Interviewer: The target is the putative HTH-type transcriptional regulator YybR: MTKPTQKRGTGCPVTFALDSFGDRWSLIIIRDIMVHGKKTYTAFLESDESIATNILINRLKQLETDGIVKKTRDPENRRSYTYTLTSKGRDLAPVLMEMIRWSGKYDTRPEAMKDAANAITQDPEDFERRLRETAP

The starting binder is a nanobody, numbered sequentially along its chain: QVQLQESGGGLVQPGGSLRLSCAASGTGSRLSSAGWYRQAPGKERELVASIYSKGATKYAESVEGRFTISRDNVKNTLYLQMNSLKPEDTAMYYCRDAVFLSWGQGTQVTVSS

Co-folded model of the target and the binder:
């Protein structure tokens, strides 16, 4: 899987967003930080979606380069890093919320979880506020 | 992360009542949109009741009129009042935070004569 190409020169805002997080994994990593509170490489590997190690390394590097996540050395284990969202990264909360709402409308499978989509529909401002309160 | 602890389950006769509690703690523990689910042996986990941040509620058809969900924002606790219990209500009951998708460990409710 090739690294996303930097700016395609069109000025299209959809293209800009896709160049940053339009692959299958970047938004899963952002969800894991924002929703599940994951901060370490090992924690990201434990995602139910089962990301391969080389893909995870490359996506974390790209998210750091794009200024979406910040990588810092773990103060309690200097051989590892923690990943947190930047202000730019936290501004992706509404993007994830609209993806959840869209999926809630169209995913008809019995295992589809609807509670987050329902909560967003009922009070999107509260949902976003709670997400932002726990994502530094 | 939100940490959730259920309590209040037990053994009760048909027609009886129980009140379940779910105490929330940890980062982001201010409950808003949350719900109760249950899982009977051999069955999938199913929604019992939801409460949303502005106070609206939703119930599974099988429990409507018998169960009441409520939230105490001062104690940061979610409740499920279960009246007119039937054997079919026997299950492990879980609370869940809809924003962080967190589950508690569950509390067993058994309705039998």
């Amino acid at each position: 899987m090739t690294k996303p190409t930097q700016k395609r020169g069109t000025g299209c805002p959809v293209t800009f967003a896709l160049d940053s997080f339009g692959d299958r994994w970047s938004l899963i990593i952002i969800r894991d930080i924002m929703v599940h509170g994951k901060k370490t490489y090992t924690a990201f590997l434990e995602s139910d979606e089962s990301i391969a190690t080389n893909i995870l390394i490359n996506r974390l590097k790209q998210l750091e380069t794009d200024g979406i996540v910040k990588k810092t050395r773990d103060p309690e284990n200097r051989r590892s890093y923690t990943y947190t969202l930047t202000s730019k990264g936290r501004d992706l909360a509404p993007v994830l919320m609209e993806m959840i709402r869209w999926s809630g409308k169209y995913d008809t499978r019995p295992e589809a979880m609807k509670d987050a989509a329902n909560a967003i529909t009922q009070d999107p401002e509260d949902f976003e506020r709670r997400l932002r309160e726990t994502a530094p | 992360q939100v940490q959730l602890q259920e309590s209040g389950g037990g053994l009760v006769q048909p027609g009886g009542s129980l009140r379940l509690s779910c105490a929330a703690s940890g980062t982001g523990s201010r409950l808003s949109s949350a719900g109760w689910y249950r899982q009977a042996p051999g069955k999938e986990r199913e929604l019992v009741a939801s409460i949303y941040s502005k106070g609206a509620t939703k119930y599974a058809e099988s429990v409507e009129g018998r169960f009441t969900i409520s939230r105490d924002n001062v104690k940061n606790t979610l409740y499920l009042q279960m009246n007119s219990l039937k054997p079919e209500d026997t299950a492990m009951y879980y609370c869940r935070d809809a924003v962080f998708l967190s589950w508690g460990q569950g509390t067993q409710v058994t309705v039998s004569s």

Where does it sit?

Designer: On a mostly helical surface, from the target's Asp115 to Glu133, plus a patch around Val35. All structures and effects here come from computation, with no experimental measurement.

Interviewer: What do R30Q in CDR1 and K58Y in CDR2 do?

Designer: Predicted affinity is essentially unchanged, so the starting design remains the current lead. Gln30 gives up arginine's salt bridges to the target's Asp126 and Glu133, but also escapes the like charges of Arg129 and Arg130, which may compensate. Tyr58 makes no lasting contact.

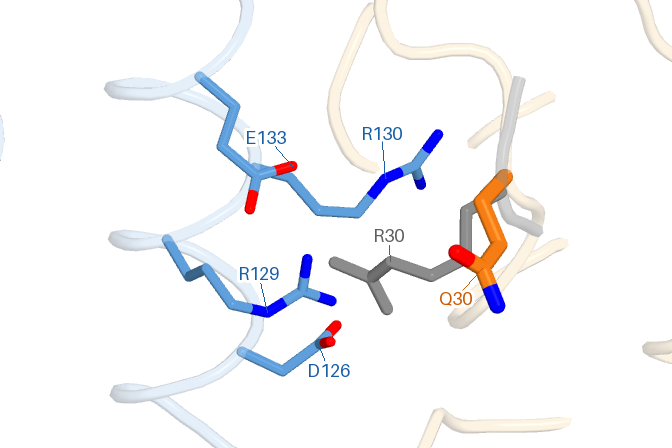
R30Q beside target Asp126, Arg129, Arg130 and Glu133, with the old side chain gray, the new one orange and the target blue. Each close-up shows one of several predicted models, with close polar atoms joined by dashes; a bond that most other predictions lack is treated as absent in the text.

Interviewer: And S53A with K54S, in CDR2?

Designer: The modelled interaction gets weaker. Ala53 lacks the hydroxyl that bonds to the target's Asp123, and Ser54 trades packing on that aspartate for a hydrogen bond to Gln122. Asp123 may need its polar partners.

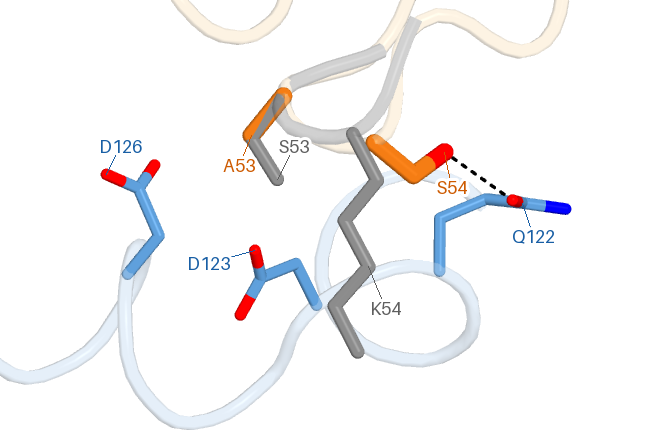
S53A and K54S near target Gln122, Asp123 and Asp126.

Interviewer: What about R30Y with D97Q in CDR3?

Designer: Predicted affinity decreases. Tyr30 hydrogen-bonds to the target's Asp126 in place of arginine's salt bridges, while neutral Gln97 loses the salt bridge to Arg130. The pose shifts, and CDR1 loses hydrogen bonds to Arg130, so Asp97 may help hold the binder in position.

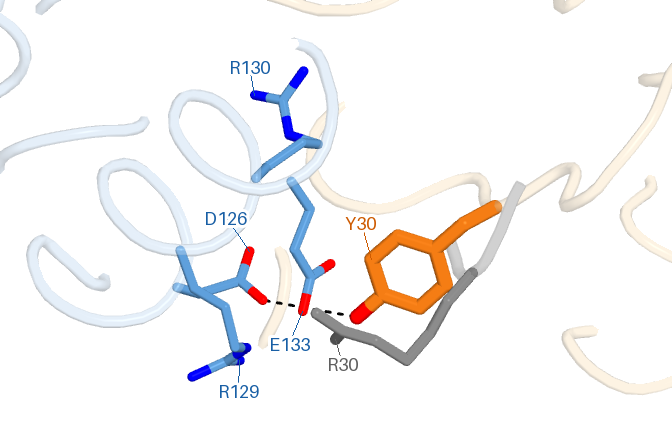
R30Y near target Asp126, Arg129, Arg130 and Glu133.

Interviewer: Suppose CDR3 takes R96K, V99G and L101V.

Designer: That is predicted to destabilize the complex. Lys96 keeps the salt bridge to the target's Asp115, and Val101 moves from Val35 to His36 and Met113. The likeliest cost is Gly99, which has no side chain to replace valine's against Phe127, Arg130 and Leu131.

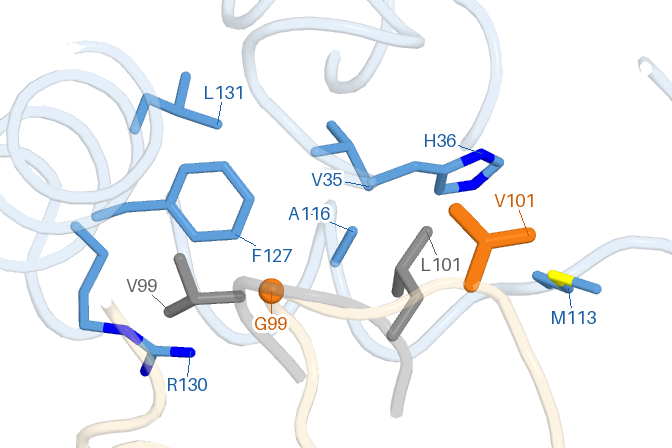
L101V and V99G with target Val35, His36, Met113, Phe127, Arg130 and Leu131.

Interviewer: How do T27Y, S29E and S32Q fare in CDR1?

Designer: Predicted affinity is lower. Gln32 loses serine's hydrogen bonds to the target's Asp126 and Arg130, perhaps because it is too long. Glu29 brings negative charge close to Glu133, and Tyr27 finds no stable partner.

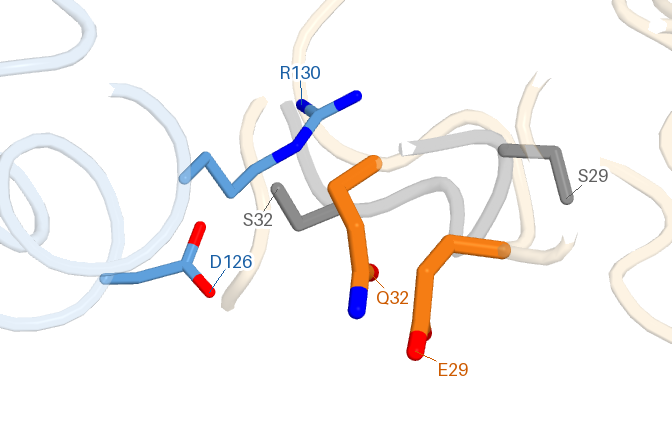
S32Q and S29E near target Asp126 and Arg130.

Interviewer: And S32T with K58E?

Designer: The modelled interaction gets stronger, and this becomes the current lead. Thr32 keeps a hydroxyl for the target's Asp126 and, with its extra methyl, packs against Asp126 and Arg130. Glu58, like the lysine, only grazes Asn118. The binder's Tyr37, Arg96 and Trp103 also settle onto Met113. Threonine is the more plausible contributor, though it isn't tested alone.

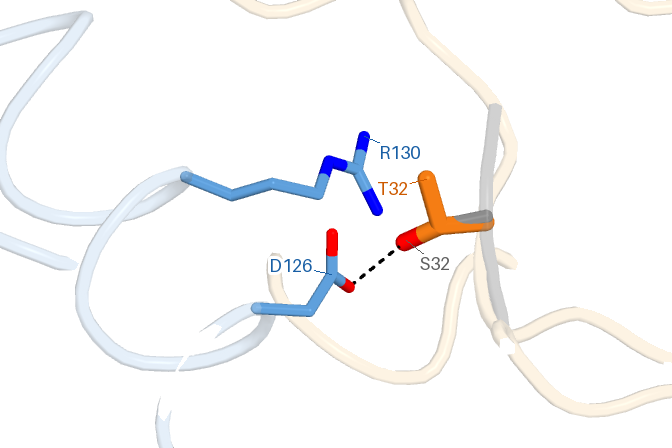
S32T beside target Asp126 and Arg130.

Interviewer: What happens with G28K, R30Y and L101Q?

Designer: Predicted affinity increases, and all three join the current lead. Lys28 keeps glycine's backbone bond to the target's Arg130, adds hydrogen bonds to the backbone of Arg130 and Glu133, and packs on Glu133. Tyr30 replaces a salt bridge to Glu133 and a repulsion from Arg129 with hydrogen bonds to both. Gln101 still touches Val35 but leaves His36. The credit can't be divided, but this result suggests D97Q caused the earlier loss alongside R30Y.

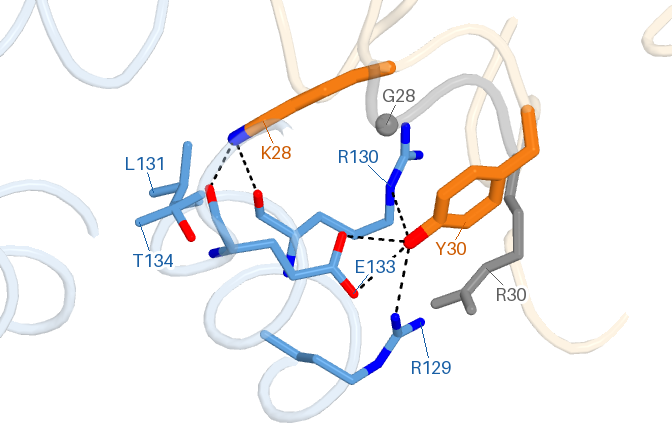
R30Y and G28K with target Arg129, Arg130 and Glu133.

Interviewer: What of T32V, E58D and R96K?

Designer: Predicted affinity holds about steady, so the current lead stays. Val32 loses threonine's hydrogen bonds but still packs on the target's Arg130, suggesting that shape matters here and the hydroxyl can be spared. Lys96 leaves Met113 but preserves the Asp115 salt bridge, which Gln101 supplements with a hydrogen bond. Asp58 has no steady partner.

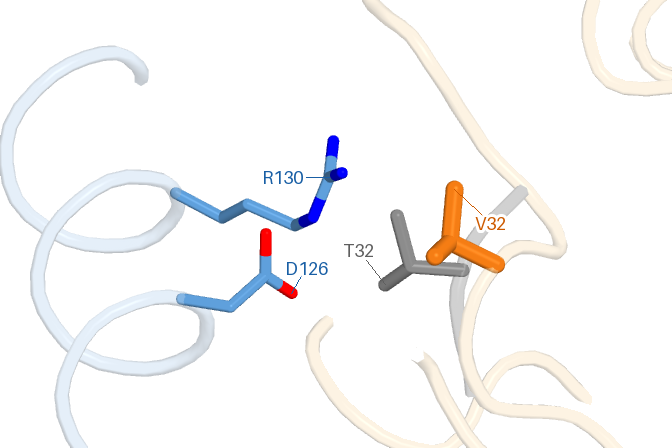
T32V beside target Asp126 and Arg130.

Interviewer: And Y30G, T32A and S33L, all in CDR1?

Designer: The modelled interaction gets much weaker. Gly30 and Ala32 barely reach the target's Arg130, and their predecessors' bonds to Asp126, Arg129 and Glu133 disappear. Leu33 gains packing on Ala119 and Phe127, though its bulk might displace its neighbours.

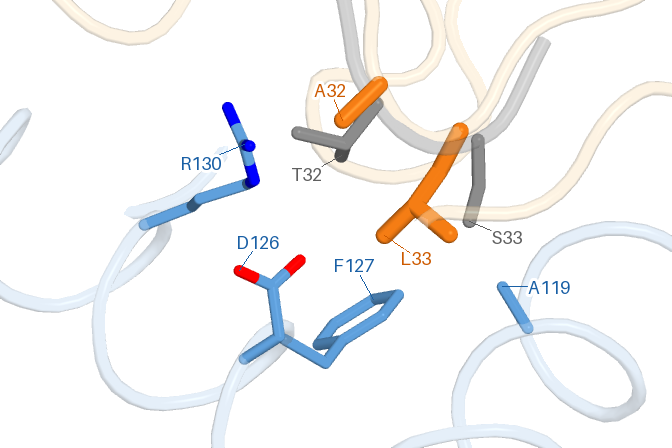
T32A and S33L near target Ala119, Asp126, Phe127 and Arg130.

Interviewer: How about V99M and F100I in CDR3?

Designer: Predicted affinity decreases. Met99 touches the same target residues as valine, but Ile100 only brushes Val35, whereas phenylalanine packs on both Val35 and Arg130. The ring probably spans a gap that isoleucine cannot.

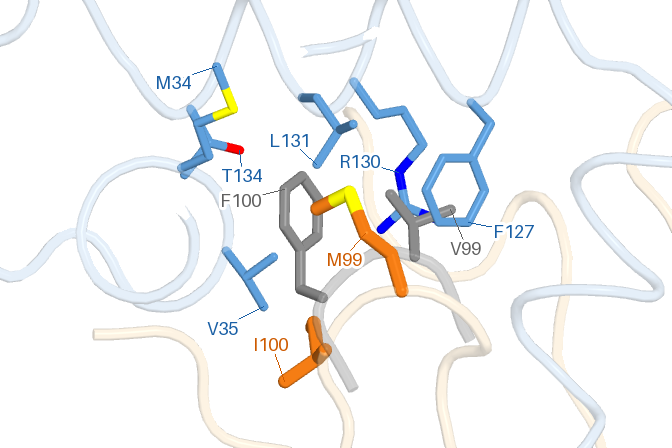
V99M and F100I with target Val35, Phe127, Arg130 and Leu131.

Interviewer: What do Y30R, A56G in CDR2 and F100H give?

Designer: Predicted affinity is far lower, with no reliable pose from which to read new contacts. Ala56 hardly touches the target to begin with, and Arg30 is tolerated in earlier designs. That casts suspicion on polar histidine replacing phenylalanine beside the target's hydrophobic Val35.

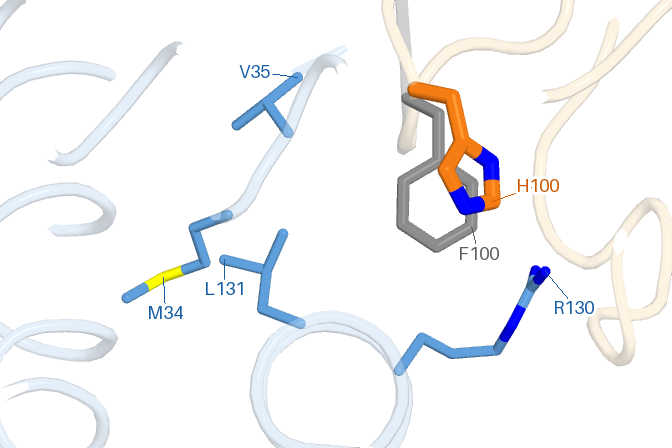
F100H laid onto the earlier design's pose, near target Met34, Val35, Arg130 and Leu131.

Interviewer: And R96L with A98V?

Designer: The pair is predicted to destabilize the complex severely. Leu96 loses arginine's salt bridge to the target's Asp115 and its packing on Met113. Val98 extends alanine's contact with Asp115 to Ala116. The binder's Tyr37 and Gln101 now hydrogen-bond to Asp115, but apparently cannot replace a positive charge.

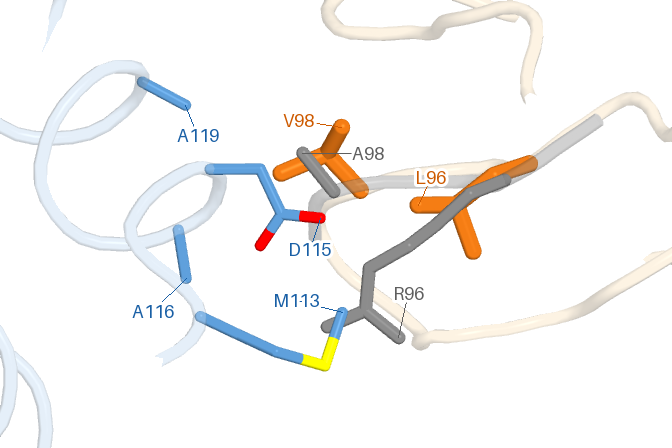
A98V and R96L near target Met113, Asp115 and Ala116.

Interviewer: What about S53R and Q101W?

Designer: The modelled interaction gets far weaker. Arg53 swaps serine's hydrogen bond for salt bridges to the target's Asp123 and Asp126. Trp101 reaches beyond the target's Val35 to its Arg31, His36, Ile100 and Ala116. These gains don't explain the result, although the binder's Thr32 loses its packing, which hints at crowding.

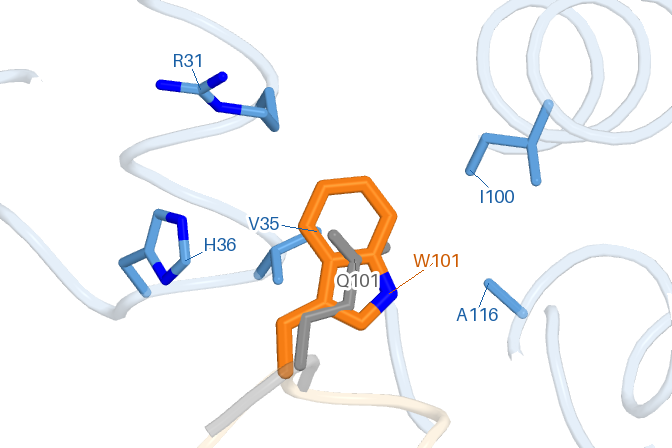
Q101W among target Arg31, Val35, His36, Ile100 and Ala116.

Interviewer: And S53R together with T27V and R96V?

Designer: Predicted affinity decreases sharply. Arg53 forms the same salt bridges, but Val96 forfeits the one to the target's Asp115, and Val27 nearly lets go of Ala135. Losing the charge at 96 is a likely cause, though Arg53 may contribute too.

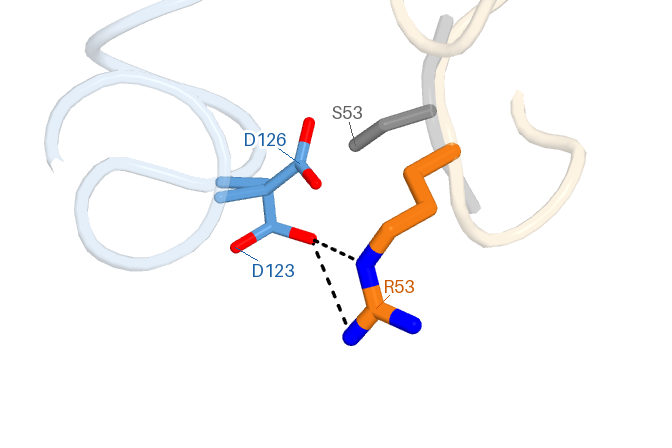
S53R beside target Asp123 and Asp126.

Interviewer: How do Y30G, E58K and A98V compare?

Designer: Predicted affinity barely moves, and the current lead stands. Gly30 loses tyrosine's side-chain contacts but keeps the backbone bond to the target's Arg130, which Thr27 now bonds to as well. Lys58 only skims Asn118, and Val98 again adds Ala116. With Gly30 and Val98 tolerated here, their earlier large losses more likely come from the accompanying substitutions: T32A or S33L, and R96L.

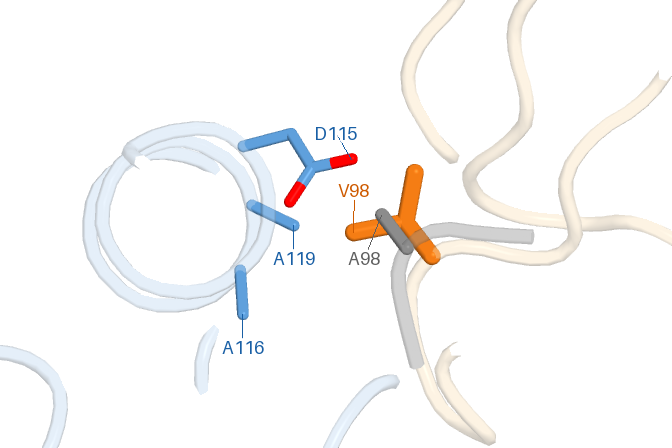
A98V near target Asp115, Ala116 and Ala119.

Interviewer: What happens with R96V and V99E?

Designer: Predicted affinity is much lower, and no dependable pose emerges. Val96 cannot pair with the target's Asp115, and Glu99 would put a charge where valine meets Phe127 and Leu131. Either could be responsible.

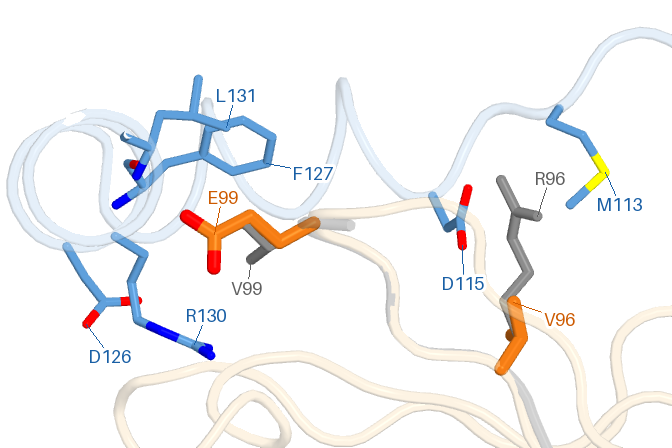
V99E and R96V laid onto the earlier design's pose, near target Met113, Asp115, Phe127, Arg130 and Leu131.

Interviewer: Which design comes out best overall?

Designer: The one carrying G28K, R30Y, S32T, K58E and L101Q. Its predicted affinity is far higher than the starting design's, and its interface is modelled with confidence.

Its sequence is: QVQLQESGGGLVQPGGSLRLSCAASGTKSYLTSAGWYRQAPGKERELVASIYSKGATEYAESVEGRFTISRDNVKNTLYLQMNSLKPEDTAMYYCRDAVFQSWGQGTQVTVSS

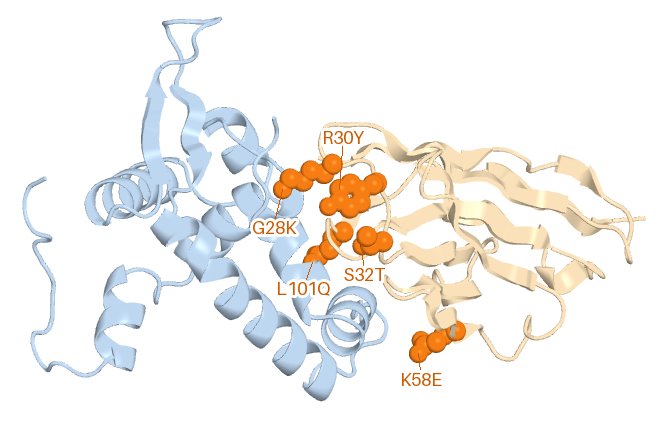
The final complex, with the target pale blue, the binder pale orange and side chains that differ from the start as orange spheres.

Interviewer: So what does this target want from a binder?

Designer: In CDR3, the predictions favor a positive charge at 96 for the target's Asp115, and Asp97, which pairs with Arg130 in the starting design. They also favor Val99 against Phe127 and Leu131, and Phe100 against Val35 and Arg130.

In CDR1, they favor threonine or the similarly shaped valine at 32, with Lys28 and Tyr30 near the target's Arg130 and Glu133, although the side chain at 30 appears dispensable. In CDR2, Ser53 and Lys54 suit Asp123, while position 58 seems to matter little.

They argue against a hydrophobic residue at 96, glycine or an acid at 99, replacing Phe100, and bulky residues at 33, 53 or 101, even when these add contacts. Since substitutions always come in groups, each of these preferences remains an inference.